The target is an abortive phage infection protein, possibly a single domain of it.

Target sequence: MTNEEAASLIQKLRERELESYRVSKDDFLLFRAVLTKQEDFLSFRGNAQHRGDVIYTYEPGWTK

Starting nanobody, numbered sequentially along the chain: QVQLVESGGGLVQAGGSLRLSCAASGYGVTLLTMGWFRQAPGKEREGVAAMIFADDNTLYADSVKGRFTISRDKGKNTVYLQMDSLKPEDTATYYCAAEYLNPRGNFYEQWGQGTQVTVSS

This is the structural model for those sequences.
């Protein structure tokens, strides 16, 4: 995964083109490094999965 | 696994200040983010501030920019939220949260118990 690919996926989540995205364990740190640079980082929610994958969704004003 | 210990909540007059702290402990973990969320009665939980440990970058909700400051102790896994110019609308339960990797590199999220902040007019 490249930085440009991660930024594109983050934008698709923000625009609701993707409902969710499953980030592999191997891609997690790169994806997260791009995500934490976003002004709206706190609106994204990661959900841990088996084998170290994380599913991200865009949930502005999210609750638990 | 990570344990979070929060402190610093209380009752304060509008225009006043409070400082929240959250200490994280855990063997062999890599902390990624520590931050603060809040929930007022009848409202959804919202993000307030976060510290990104890789580069010490900080993020804030628009409603608190310029009034709240997140910081951390170098060499300790403790973050602070300095809350200045407090308003009644800042009244909420404040939760510390941490994101981390365990020694096997798996992602986890942990939450504190919450601390009450009440701002009177």
């Amino acid at each position: 995964m490249t930085n440009e690919e991660a930024a594109s996926l983050i934008q698709k989540l923000r625009e609701r083109e993707l409902e969710s995205y499953r980030v592999s364990k191997d891609d997690f740190l790169l994806f997260r490094a791009v995500l934490t640079k976003q002004e709206d980082f706190l609106s994204f929610r990661g959900n841990a999965q088996h084998r170290g994958d994380v599913i991200y969704t865009y949930e502005p004003g999210w609750t638990k | 696994q990570v344990q979070l210990v929060e402190s610093g909540g209380g009752l304060v007059q509008a225009g006043g200040s409070l400082r929240l702290s959250c200490a994280a402990s855990g063997y062999g973990v890599t902390l990624l983010t520590m931050g603060w969320f809040r929930q007022a009665p009848g409202k959804e939980r919202e993000g307030v501030a976060a510290m990104i440990f890789a580069d010490d970058n900080t993020l804030y909700a628009d409603s608190v920019k310029g009034r709240f400051t997140i910081s951390r102790d170098k060499g300790k896994n403790t973050v602070y939220l300095q809350m200045d110019s407090l308003k009644p609308e800042d009244t909420a339960t404040y939760y510390c949260a941490a994101e981390y990797l365990n020694p096997r590199g798996n992602f986890y999220e942990q939450w504190g118990q919450g601390t009450q902040v009440t701002v009177s007019s």

All structures and outcomes here reflect how a model sees the interface, and none is a laboratory measurement.

## Round 1: T33E, Y100F, N106D

The nanobody takes T33E in CDR1, with Y100F and N106D in CDR3. Predicted binding is reduced, and the model finds no reliable pose. In the starting design, T33 hydrogen-bonds to target R32, N106 hydrogen-bonds to target K25 and rests against target G52, and Y100 has no lasting contact. Acids near arginine and lysine look attractive, but charge alone may not suffice. Any of the changes could be responsible, and the start remains the working design.

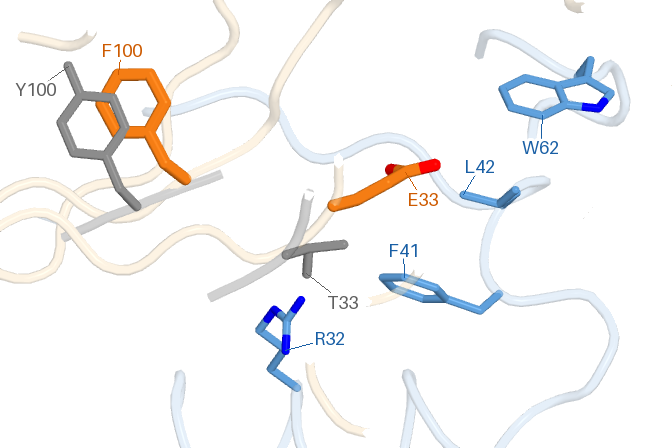
T33E and Y100F near target R32, F41, L42 and W62, with old side chains gray, new ones orange and target residues blue. In every panel, a dashed line is a polar contact in that particular model; some don't hold up in repeat predictions, and the text doesn't count them.

## Round 2: F107M

F107M, in CDR3, is computed to be unfavorable. The original ring packs against target F28, G46, A48 and V54, whereas the variant has no dependable pose. Methionine is also hydrophobic, but its flexible chain probably cannot replace a broad, flat ring on this patch.

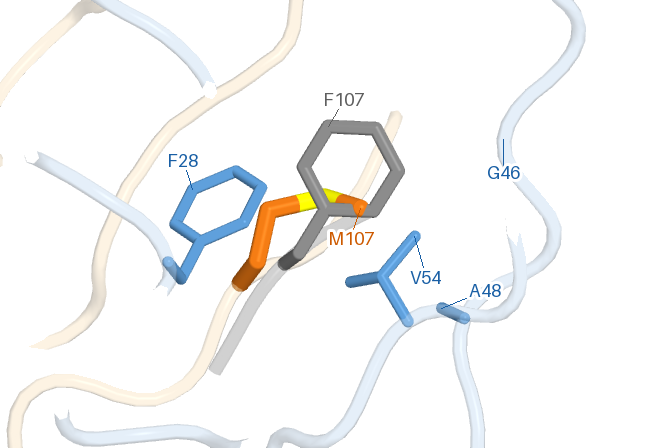
F107M beside target F28, G46, A48 and V54.

## Round 3: T33Y, F107L, E109K

With T33Y, F107L and E109K together, predicted binding is weaker and the pose is uncertain. The changes remove the threonine that bonds to target R32, take away the ring at binder position 107, and reverse the charge of a CDR3 residue that only grazes target W62. Their effects cannot be separated.

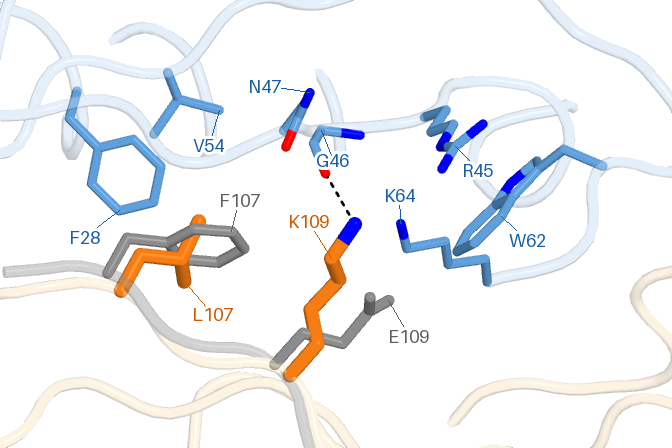
F107L and E109K with target F28, R45, G46, N47, V54, W62 and K64.

## Round 4: A54D, N57H, P103E

A54D and N57H in CDR2 are combined with P103E in CDR3. Predicted binding is greatly improved. Binder A54 had no stable contact, but D54 forms a salt bridge with target R32, while binder E99 loses its own bridge to that arginine. Binder N57 only brushed target T36, but H57 packs against it and hydrogen-bonds to its backbone. Binder L32 also gains a backbone hydrogen bond to target R32.

Position 103 makes no consistent contact before or after. The new CDR2 contacts are a plausible explanation, though this round isolates none of the changes. All three enter the working design.

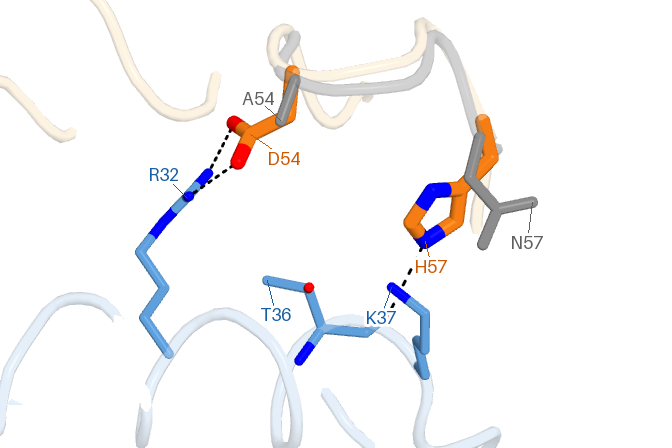
N57H and A54D with target R32, T36 and K37.

## Round 5: L101F

The CDR3 change L101F is predicted to be very damaging. Leucine packs against target F28, and phenylalanine keeps that contact while also reaching target L29. However, binder N106 loses its packing against target G52. The larger ring may shift the loop, so touching more of the target locally need not help overall.

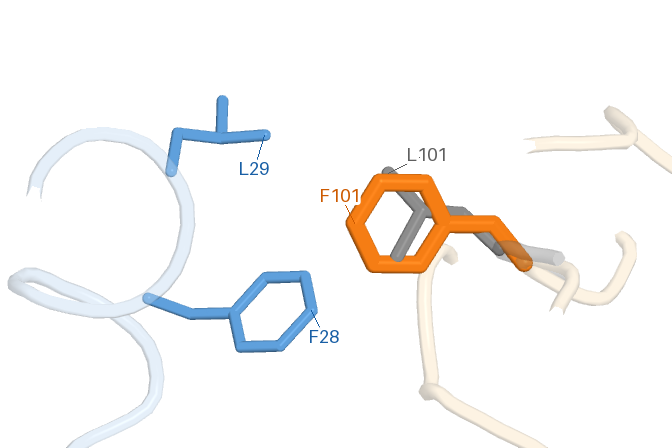
L101F next to target F28 and L29.

## Round 6: L32W

Predicted binding falls sharply with L32W in CDR1. Binder L32 lies against target F28 and R32, and makes a backbone hydrogen bond to the latter. The tryptophan variant cannot be placed reliably, perhaps because its large ring is the wrong shape for this spot.

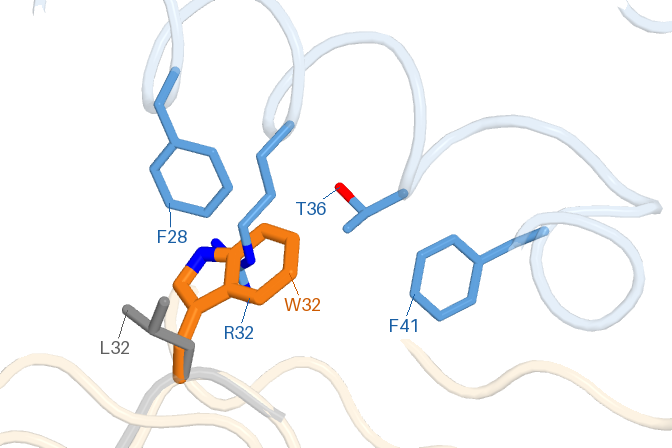
L32W, overlaid on the earlier design's pose, with target F28, R32, T36 and F41.

## Round 7: L32I

L32I is computed to be strongly unfavorable. No trustworthy pose remains to show the contacts with target F28 and R32. Isoleucine matches leucine in size but branches closer to the backbone, which suggests that shape matters here as well as bulk.

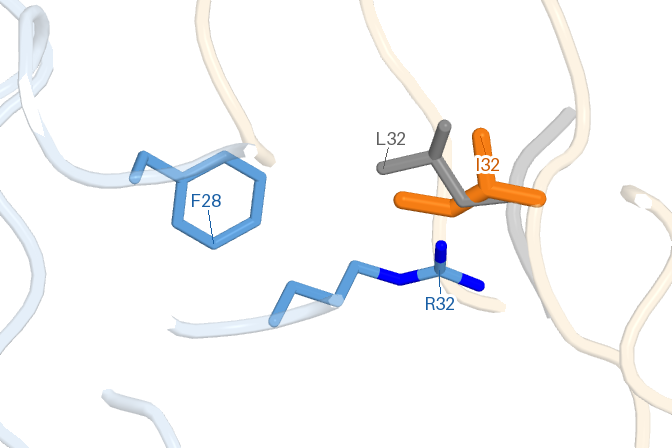
L32I beside target F28 and R32.

## Round 8: L32V

With L32V, predicted binding is much weaker, and the pose is again unresolved. Valine branches like isoleucine and is shorter. Larger, equal-sized and smaller replacements have all fared badly, pointing to a specific fit between leucine and target F28 and R32.

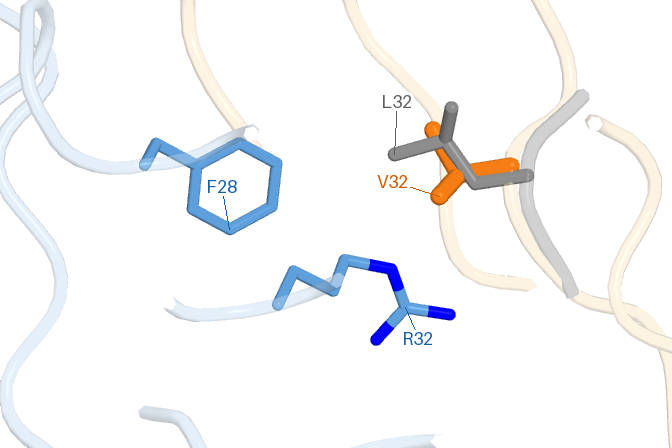
L32V beside target F28 and R32.

## Round 9: D54G

D54G in CDR2 greatly reduces predicted binding. Glycine gives up the salt bridge to target R32 and makes no lasting contact. Binder E99 regains its bridge to that arginine, but this apparently does not compensate. Because only one residue changes, the result supports the value of an acid at binder position 54, although glycine may also loosen the loop.

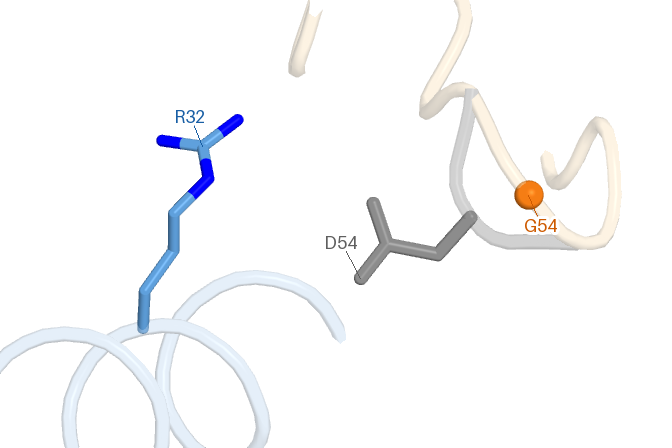
D54G near target R32.

## Round 10: T33I

The change T33I is predicted to be highly damaging. In the working design, binder T33 both hydrogen-bonds to target R32 and packs against target F41. Isoleucine keeps the branching but adds bulk and lacks the hydroxyl, and the model cannot settle on a pose. A small side chain with both polar and nonpolar parts seems to suit these neighbors.

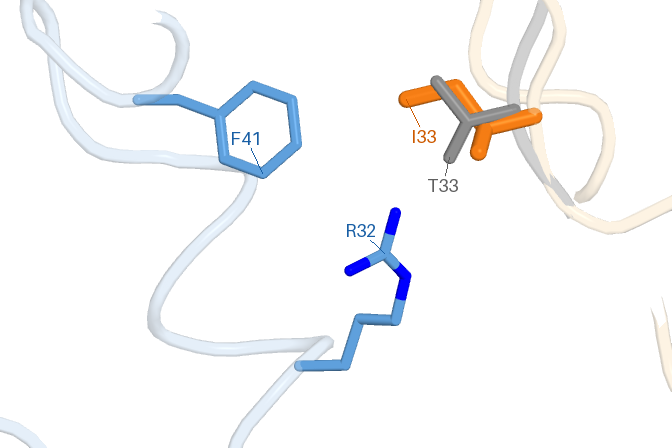
T33I with target R32 and F41.

## Round 11: I52L

For I52L in CDR2, predicted binding is far weaker. Isoleucine packs against target T36 and F41, but leucine keeps only T36. Binder D54 also loses its bridge to target R32, which pairs with binder E99 again, and binder H57 loses its hydrogen bond and packing with target T36. Isoleucine probably helps hold CDR2 where its neighbors can reach their partners.

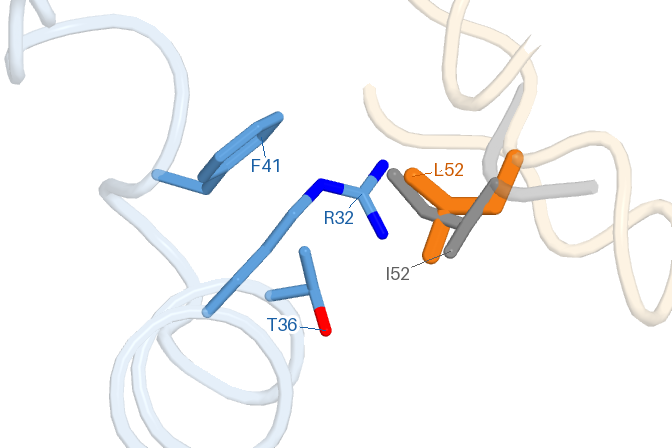
I52L with target R32, T36 and F41.

## Round 12: T33S, D54S, N106S

Together, T33S, D54S and N106S are computed to be very unfavorable. Binder S33 still hydrogen-bonds to target R32 but no longer packs against target F41. S54 makes no salt bridge, and S106 only skims target K25 and G52.

Binder L32 also loses its backbone hydrogen bond and binder F107 its contact with target A48, while the bridge from binder E99 returns. Serine may be too small for these jobs, but the blame cannot be divided.

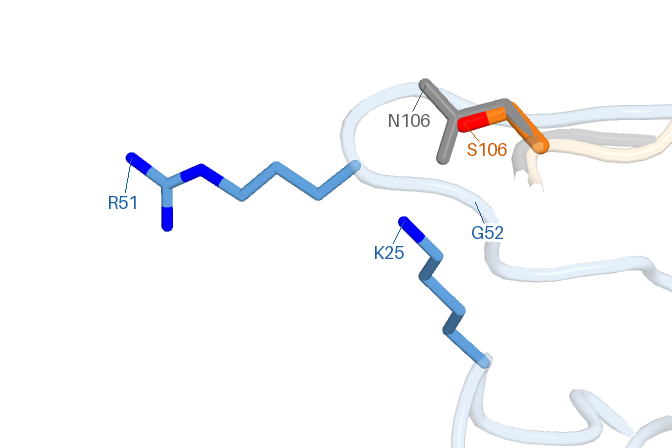
N106S near target K25, R51 and G52.

## Round 13: L32G, I52V, L101I

Combining L32G, I52V and L101I lowers predicted binding steeply and leaves no convincing pose. All three original residues pack against the target: L32 on F28 and R32, I52 on T36 and F41, and L101 on F28. Given the earlier sensitivity of binder position 32, losing that side chain could be enough, but the other changes may contribute.

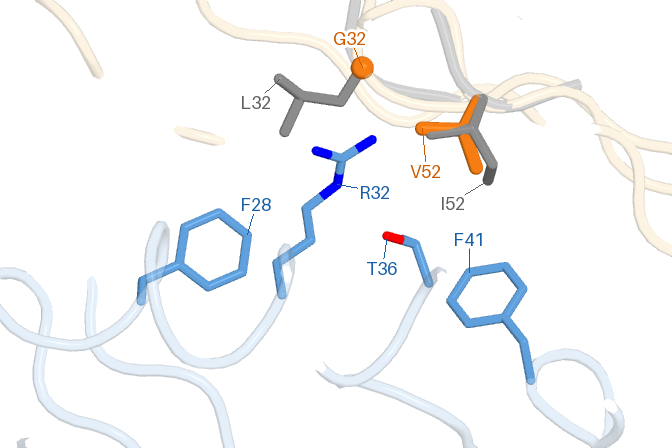
I52V and L32G, overlaid on the earlier design's pose, with target F28, R32, T36 and F41.

## Round 14: I52E

I52E is predicted to be severely damaging, with no reliable pose. It puts a charge where isoleucine sat against target T36 and F41. Although target R32 is nearby, this position appears to need well-fitted hydrophobic packing more than an acid.

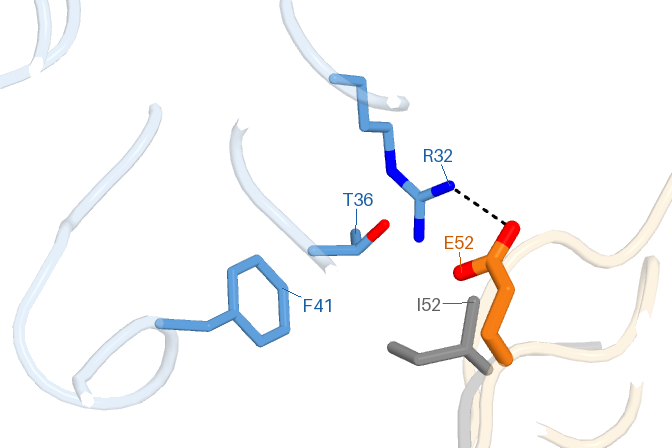
I52E with target R32, T36 and F41.

## Round 15: I52V, L101V, E109T

Predicted binding is reduced by I52V, L101V and E109T in combination. Binder V52 keeps target T36 but misses F41, and V101 hardly reaches target F28. Binder E109 only brushed target R45 and G46, and threonine retains just the light touch on G46.

Binder N106 also loses its packing against target G52, and binder F107 against target A48. The shorter side chains probably loosen the fit, though none is tested alone.

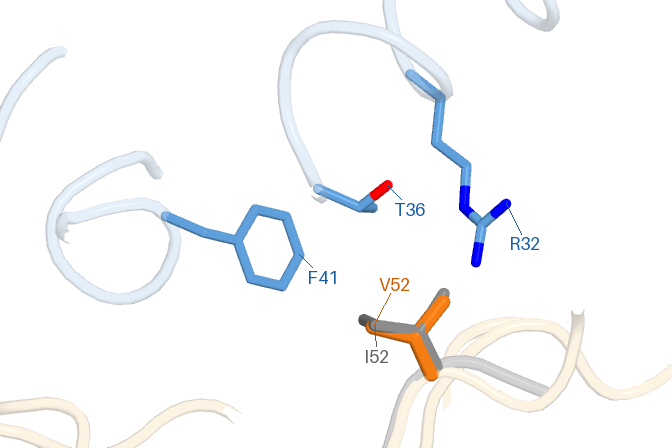
I52V with target R32, T36 and F41.

## Round 16: Y108A

With Y108A in CDR3, predicted binding is improved. Neither tyrosine nor alanine makes a sustained contact with the target, so the contacts do not explain the result. An indirect effect on the loop is possible. Y108A joins the working design.

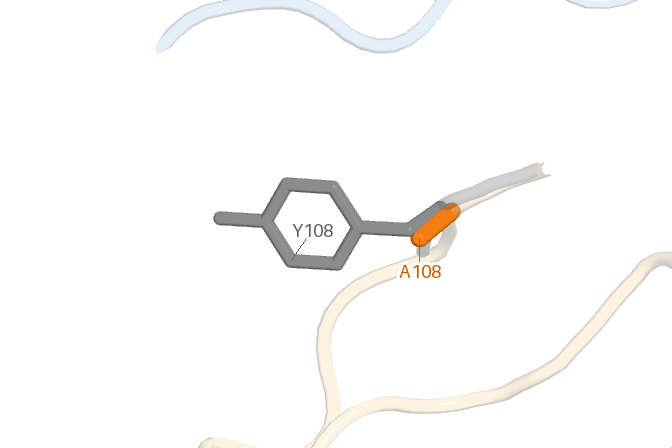
Y108A, with no target residue close enough to be drawn.

## Round 17: D54E

The CDR2 change D54E is computed to be favorable. Glutamate keeps the salt bridge to target R32, and binder E99 now bridges to that arginine too. Binder D55 also gains a salt bridge to target K37. The longer side chain may let the acids share R32 while bringing D55 within reach of the lysine. D54E is kept.

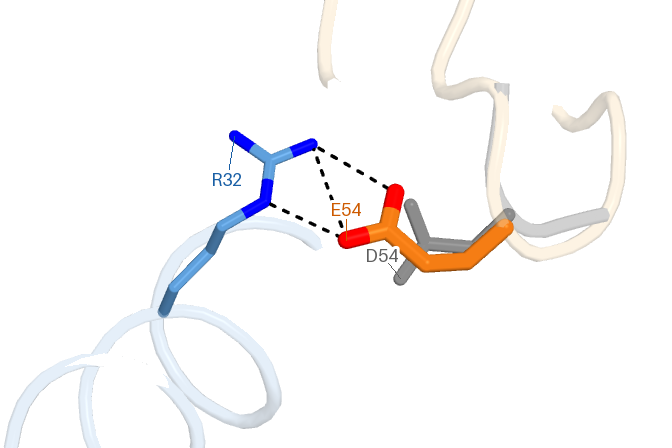
D54E beside target R32.

## The resulting design

The best design carries A54E, N57H, P103E and Y108A relative to the start. Its predicted binding is much stronger, and its interface is modelled with confidence.

Final sequence: QVQLVESGGGLVQAGGSLRLSCAASGYGVTLLTMGWFRQAPGKEREGVAAMIFEDDHTLYADSVKGRFTISRDKGKNTVYLQMDSLKPEDTATYYCAAEYLNERGNFAEQWGQGTQVTVSS

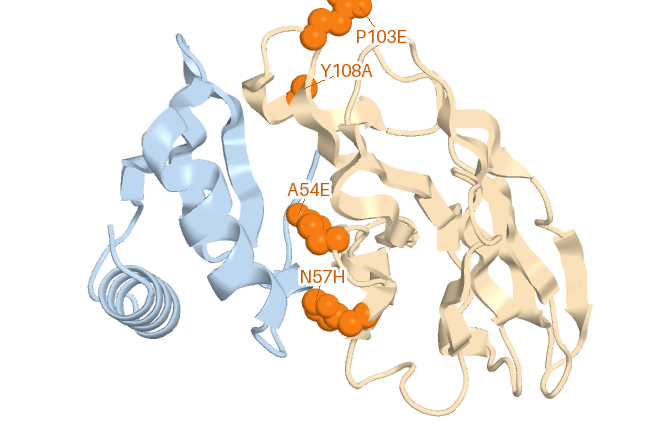
The whole final complex, with the target pale blue, the binder pale orange and side chains that differ from the start as orange spheres.

## What this target wants

The predictions favor acids around target R32, from binder positions 54 and 99, with glutamate preferred at 54. Binder T33 and the backbone of L32 add hydrogen bonds there. Nearby, binder D55 pairs with target K37 and H57 engages target T36, though neither was tested alone.

They also favor precisely shaped hydrophobic side chains: binder L32 and L101 against target F28, the ring of F107 across target F28, G46, A48 and V54, and I52 against target T36 and F41. Binder N106 adds a hydrogen bond to target K25. The framework residues F37 and W111 pack against target W62, but were never varied.

The predictions argue against removing the acid at binder position 54, placing one at 52, replacing the small, polar T33 with isoleucine, or enlarging L101. Even conservative swaps at positions 32, 52 and 107 weaken modelled binding, so the better prospects appear to lie around this core, at positions that start with little or no target contact.